Engineer: The target is a CsbD-like domain-containing protein from Burkholderiales, possibly a single domain: MNEDQVEGVGEKVKGKINEGVGKMTDDPAQEAKGDAQQIAGEARKEVGDAKEDVKDAAEDAADRADDAPAPAP

The starting minibinder is: SMEEAKEARVERDIPVVSEILRDGRRELRGLGASDSAIDRVIDDGMELFLGHVKNFDPSADTAEVRRRVMARIN

Backbone model:
Amino acid sequence: MNEDQVEGVGEKVKGKINEGVGKMTDDPAQEAKGDAQQIAGEARKEVGDAKEDVKDAAEDAADRADDAPAPAP
Amino acid sequence: SMEEAKEARVERDIPVVSEILRDGRRELRGLGASDSAIDRVIDDGMELFLGHVKNFDPSADTAEVRRRVMARIN
């Protein structure tokens, strides 16, 4: 879990609220702003997810190195 | 009346915003976010909604609206 994941979800939440309010008030500009915020939030979360994938791969590689037999003295 | 229309709009919006906030909290919990990060996101979304409510109805009781949304997501 990282800041890009959290901030991405947060922006998506705000975008959904703006879209919902825009639809209910027949305000297509507000709705479009909300849609753009949802897209941006999803993109930022995807960046966060990719960072976690890289971190997990690095941790797996380190764990495999720790499991390697110690070299002979 | 104008006042009745404003109240009806808020009443319609509360369940929608509550579902959005519940879904966001569920997603953050699935990511393993801390309670404080979840609370911040919920509060930011709440303040955005209350801003919309106050903008179209300056006389709205936003503390009551907040309580009603929180009751739905808790």
């Amino acid at each position: 879990m990282n800041e890009d994941q959290v901030e991405g979800v947060g922006e998506k939440v705000k975008g959904k609220i703006n879209e919902g309010v825009g639809k209910m008030t027949d305000d297509p500009a507000q709705e479009a702003k909300g849609d753009a915020q949802q897209i941006a939030g999803e993109a930022r979360k995807e960046v966060g997810d990719a960072k976690e994938d890289v971190k997990d791969a690095a941790e797996d590689a380190a764990d495999r190195a720790d499991d390697a037999p110690a070299p002979a003295p | 009346s104008m006042e009745e229309a404003k109240e009806a709009r808020v009443e319609r919006d509360i369940p929608v915003v509550s579902e959005i906030l519940r879904d966001g909290r569920r997603e953050l919990r699935g990511l393993g976010a801390s309670d404080s990060a979840i609370d911040r996101v919920i509060d930011d979304g709440m303040e955005l909604f209350l801003g919309h409510v106050k903008n179209f109805d300056p006389s709205a009781d936003t503390a009551e609206v907040r309580r009603r949304v929180m009751a739905r997501i808790n």

How does it sit?

Analyst: Two binder helices lie against a helical face of the target. Binder Val16, Val17, Ile20, Leu28 and Leu48 cover a hydrophobic strip formed by target Val6, Val9, Val13, Ile17 and Met24. All structures and outcomes here are computed predictions, untested by experiment.

Engineer: What do L48F and H52S do?

Analyst: Binder Leu48 rests on target Lys14 and Ile17, while His52 touches target Val21 and hydrogen-bonds to Asn18. The pair is predicted to impair binding. Phe48 adds target Asn18, but Ser52 loses the hydrogen bond and only grazes Val21, which may contribute.

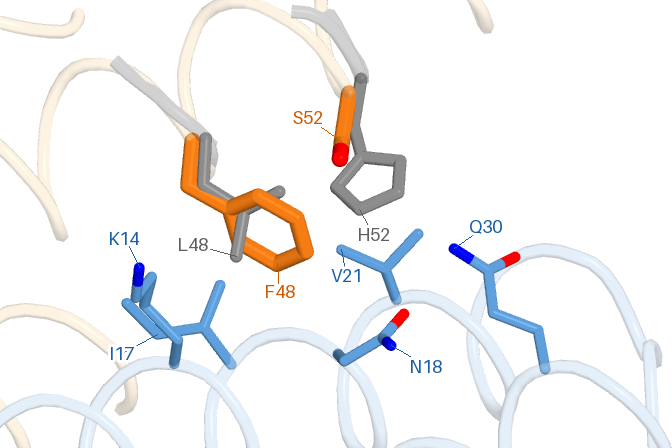
L48F and H52S near target Lys14, Ile17, Asn18 and Val21, with old side chains gray, new ones orange and target residues blue. Dashes in these pictures mark polar contacts in a single prediction; a bond that most other predictions lack is treated as absent in the text.

Engineer: And H52N alone?

Analyst: This replaces the same histidine beside target Asn18 and Val21. The design is a better predicted binder and becomes the baseline. Asn52 hydrogen-bonds to target Gln30, suggesting that a compact amide suits this polar partner.

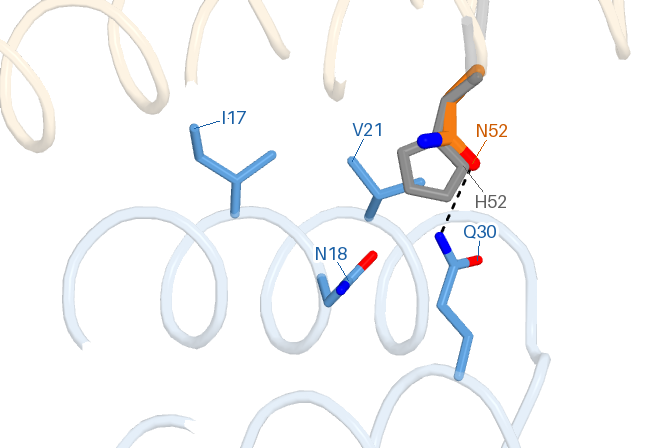
H52N near target Asn18, Val21 and Gln30.

Engineer: What about D43S?

Analyst: Binder Asp43 has no stable target contact. Predicted binding is essentially unchanged, so the baseline stays. Serine makes no lasting contact either.

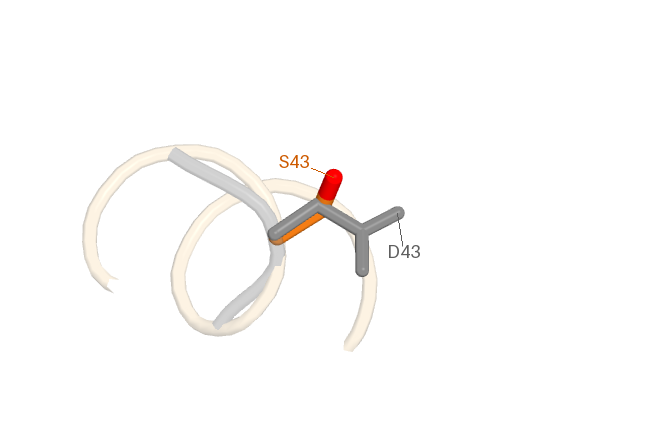
D43S, with no target residue close enough to draw.

Engineer: E3Y with R9K?

Analyst: Binder Glu3 has no steady partner, and Arg9 leans on target Thr25. The design is superior by the score, and both substitutions carry forward. Lys9 reaches target Met24 as well as Thr25, binder Phe49 meets target Val21, and Tyr3 stays unengaged. Wider hydrophobic coverage may help, though neither substitution is isolated.

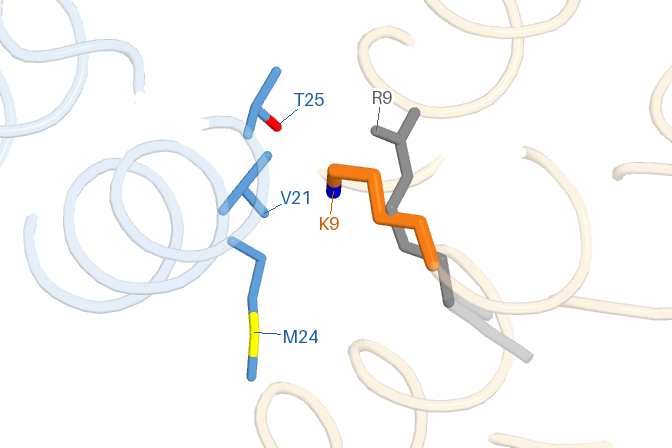
R9K near target Val21, Met24 and Thr25.

Engineer: How do K9L, V17L and E27F fare?

Analyst: Binder Lys9 touches target Met24 and Thr25, and Val17 meets target Ile17. Binder Glu27 lies on target Val9 and forms a salt bridge with Lys12, near the like-charged Glu42. This is a far poorer predicted binder and is dropped. No reliable pose emerges, so contacts cannot identify the cause.

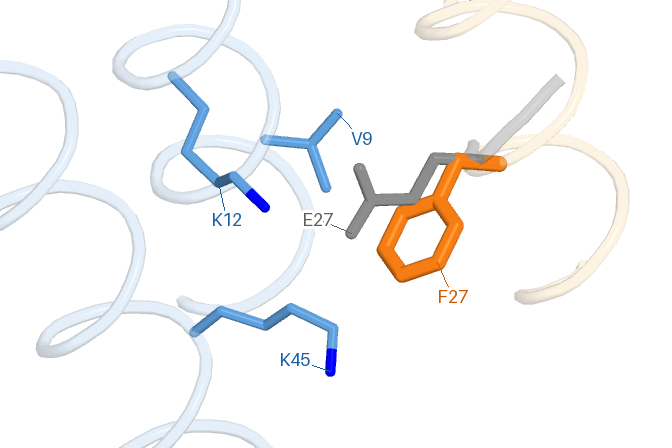
E27F near target Val9, Lys12 and Lys45.

Engineer: And E7A?

Analyst: Binder Glu7 makes no consistent target contact. The design is about level with the baseline, which stands. Alanine is equally uninvolved.

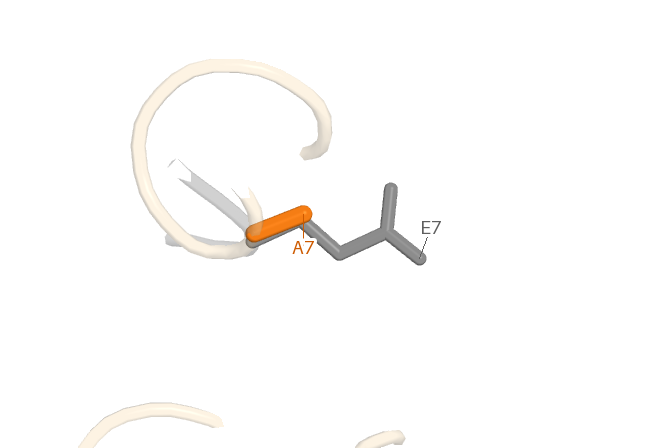
E7A, with no target residue near enough to show.

Engineer: What about G32L with G45Y?

Analyst: Binder Gly32, in the loop, brushes target Met1, and Gly45, in helix 2, brushes target Ile17. The pair is predicted to impair binding severely and is discarded. The pose becomes uncertain. Tyrosine may crowd the interface, or leucine may strain a turn that needs glycine's flexibility.

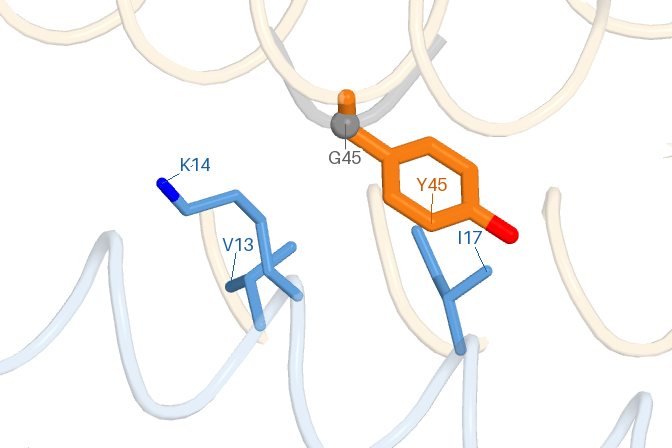
G45Y laid onto the earlier design's pose, near target Val13, Lys14 and Ile17.

Engineer: E4A, D13Q and S36A?

Analyst: Binder Glu4 and Ser36 lack steady contacts, while Asp13 skims target Val21 and Met24. Together the substitutions are predicted to improve binding, and they enter the baseline. Binder Gln13 and Phe56 settle on target Met24, and Val41 gains target Val13, though Lys9 loses target Thr25 and Val17 loosens from target Ile17. Neutral, longer glutamine plausibly suits methionine better, but the alanines, despite making no contact, could help by stabilizing their helices.

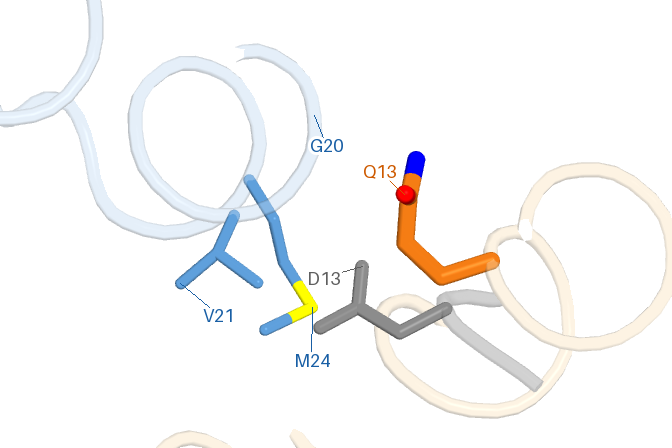
D13Q near target Gly20, Val21 and Met24.

Engineer: What does L48R do?

Analyst: Binder Leu48 now lies against target Lys14, Ile17 and Asn18. Arginine is inferior by the score, so leucine stays. Arg48 loses Ile17 and brings positive charge near Lys14. Repulsion and lost packing probably outweigh a new hydrogen bond from binder Asn52 to Asn18.

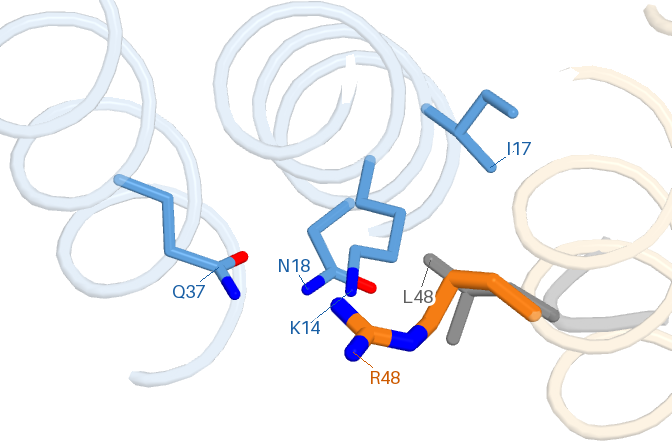
L48R near target Lys14, Ile17 and Asn18.

Engineer: And E27W with L31S?

Analyst: Binder Glu27 pairs with target Lys12 and touches Val9 and Lys45, while Leu31 meets target Gln5 and Lys45. The result is a much poorer predicted binder, and the baseline holds. Trp27 keeps those neighbors without the salt bridge, and Ser31 trades its partners for target Met1. Either loss could matter.

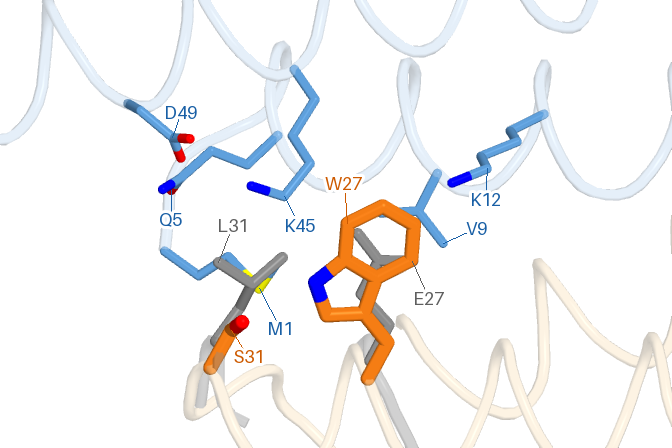
E27W and L31S near target Met1, Gln5, Val9, Lys12 and Lys45.

Engineer: Q13L with G24A?

Analyst: Binder Gln13 sits on target Met24, and Gly24 grazes target Val9 and Val13. Predicted binding hardly moves, and neither is kept. Leu13 adds target Val21, and Ala24 still only grazes. Binder Arg12 gains a contact while Val41, Phe49 and Phe56 lose packing, so the effects may cancel.

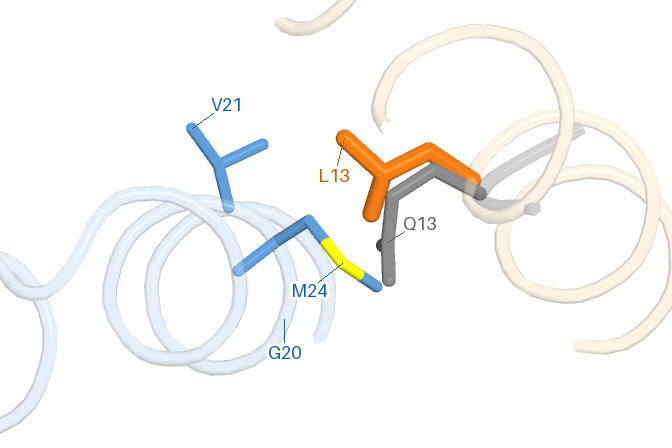
Q13L near target Gly20, Val21 and Met24.

Engineer: How about L28K, L31H and R40I?

Analyst: Binder Leu28 covers target Val6 and Val9, Leu31 meets target Gln5 and Lys45, and Arg40 has no stable partner in this baseline. By the score the design is far inferior, and it is set aside. Lys28 puts a charge against the valines, which is probably costly. His31 also exchanges target Lys45 for Met1, and binder Val41 leaves target Gly10.

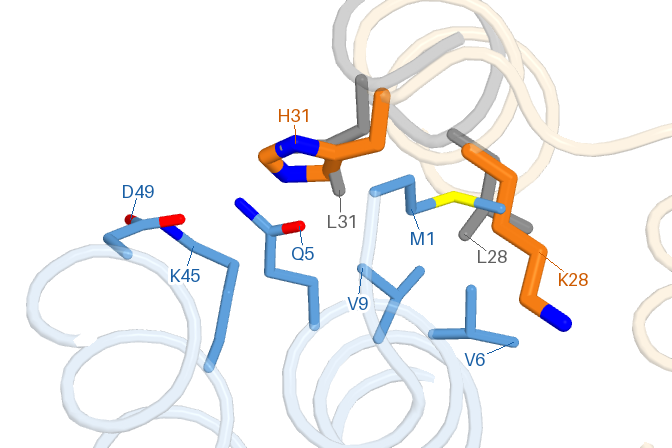
L28K and L31H near target Met1, Gln5, Val6 and Val9.

Engineer: Q13V, L28W and R40N?

Analyst: Binder Gln13 touches target Met24, Leu28 covers the same valines, and Arg40 is unengaged. The set is predicted to impair binding greatly and is not adopted. Val13 and Trp28 in the binder keep their partners, but Leu31 loses target Lys45, and Val41 loses target Gly10 and Val13. Bulky tryptophan may wedge the helices apart, despite added contacts around target Met24 and Thr25.

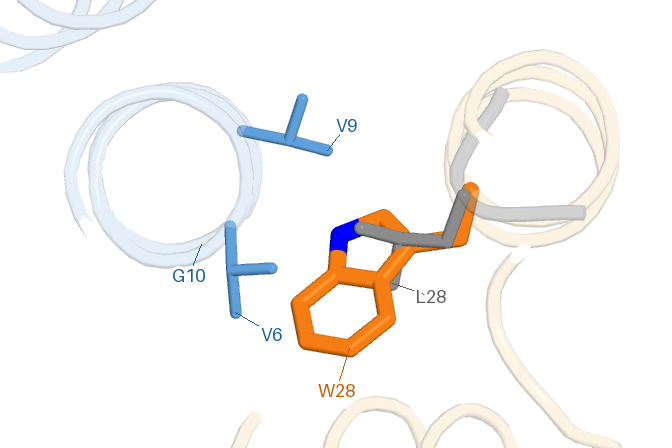
L28W near target Val6, Val9 and Gly10.

Engineer: What about L28F with L48Y?

Analyst: Binder Leu28 lies on target Val6 and Val9, and Leu48 on target Lys14, Ile17 and Asn18. The design is a far poorer predicted binder, so both leucines remain. The rings retain those contacts, and Tyr48 even hydrogen-bonds to Asn18, yet binder Val41 again loses target Gly10 and Val13. Extra bulk may prevent a close fit.

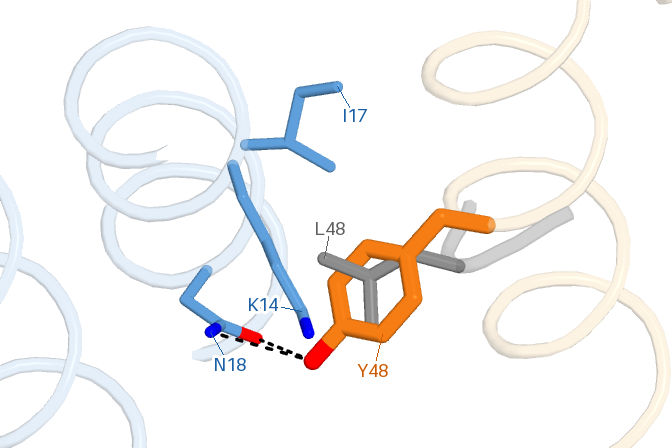
L48Y near target Lys14, Ile17 and Asn18.

Engineer: V17F, E27W and L48Q?

Analyst: Binder Val17 lightly touches target Ile17, Glu27 bridges to target Lys12, and Leu48 spans target Lys14, Ile17 and Asn18. The combination is greatly inferior by the score and is dropped. Without a dependable pose, the cause remains open.

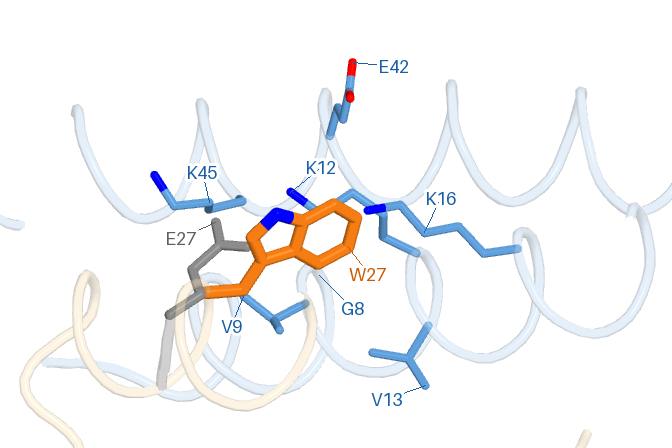
E27W laid onto the earlier design's pose, near target Val9, Lys12 and Lys45.

Engineer: And I20E with L31H?

Analyst: Binder Ile20 nestles against target Val13, Lys16 and Ile17, and Leu31 against target Gln5 and Lys45. These substitutions are predicted to impair binding, leaving the baseline unchanged. Glu20 retains only Lys16, and His31 touches only target Met1. Glutamate probably suits the hydrophobic strip poorly, though histidine may share the cost.

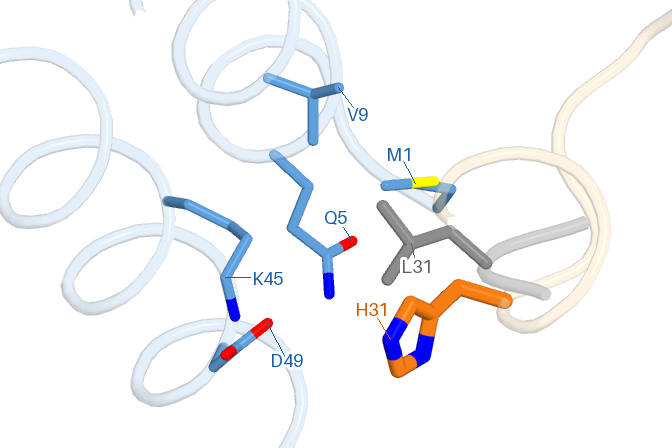
L31H near target Met1, Gln5 and Lys45.

Engineer: Which design is best overall?

Analyst: The one carrying E3Y, E4A, R9K, D13Q, S36A and H52N, a far better predicted binder than the start: SMYAAKEAKVERQIPVVSEILRDGRRELRGLGASDAAIDRVIDDGMELFLGNVKNFDPSADTAEVRRRVMARIN

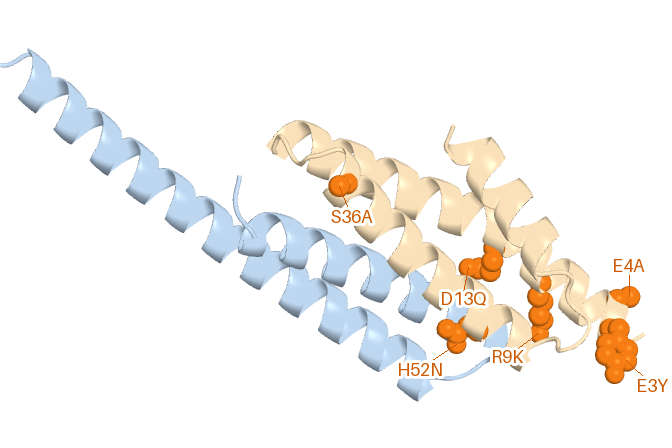
The final complex, with the target pale blue, the binder pale orange and side chains that differ from the start as orange spheres.

Engineer: What does this target want from a binder?

Analyst: The predictions favor medium-sized aliphatic side chains along its hydrophobic strip: binder Ile20 on target Val13 and Ile17, Leu28 on target Val6 and Val9, Val41 on target Gly10 and Val13, and Leu48 on target Ile17. Binder Phe49 and Phe56 extend that cover to target Val21 and Met24, while Leu31 meets target Gln5 and Lys45.

Around the strip, they favor binder Glu27 opposite target Lys12, an uncharged glutamine or leucine at binder position 13 beside target Met24, and Asn52 bonding to target Gln30, the only gain traced to a single substitution. They disfavor charge at binder positions 20, 28 and 48, aromatic rings at 27, 28 and 48, polar replacements at 31, and bulk at 32 and 45. Except for L48R, those warnings come from combined substitutions, so each is tentative.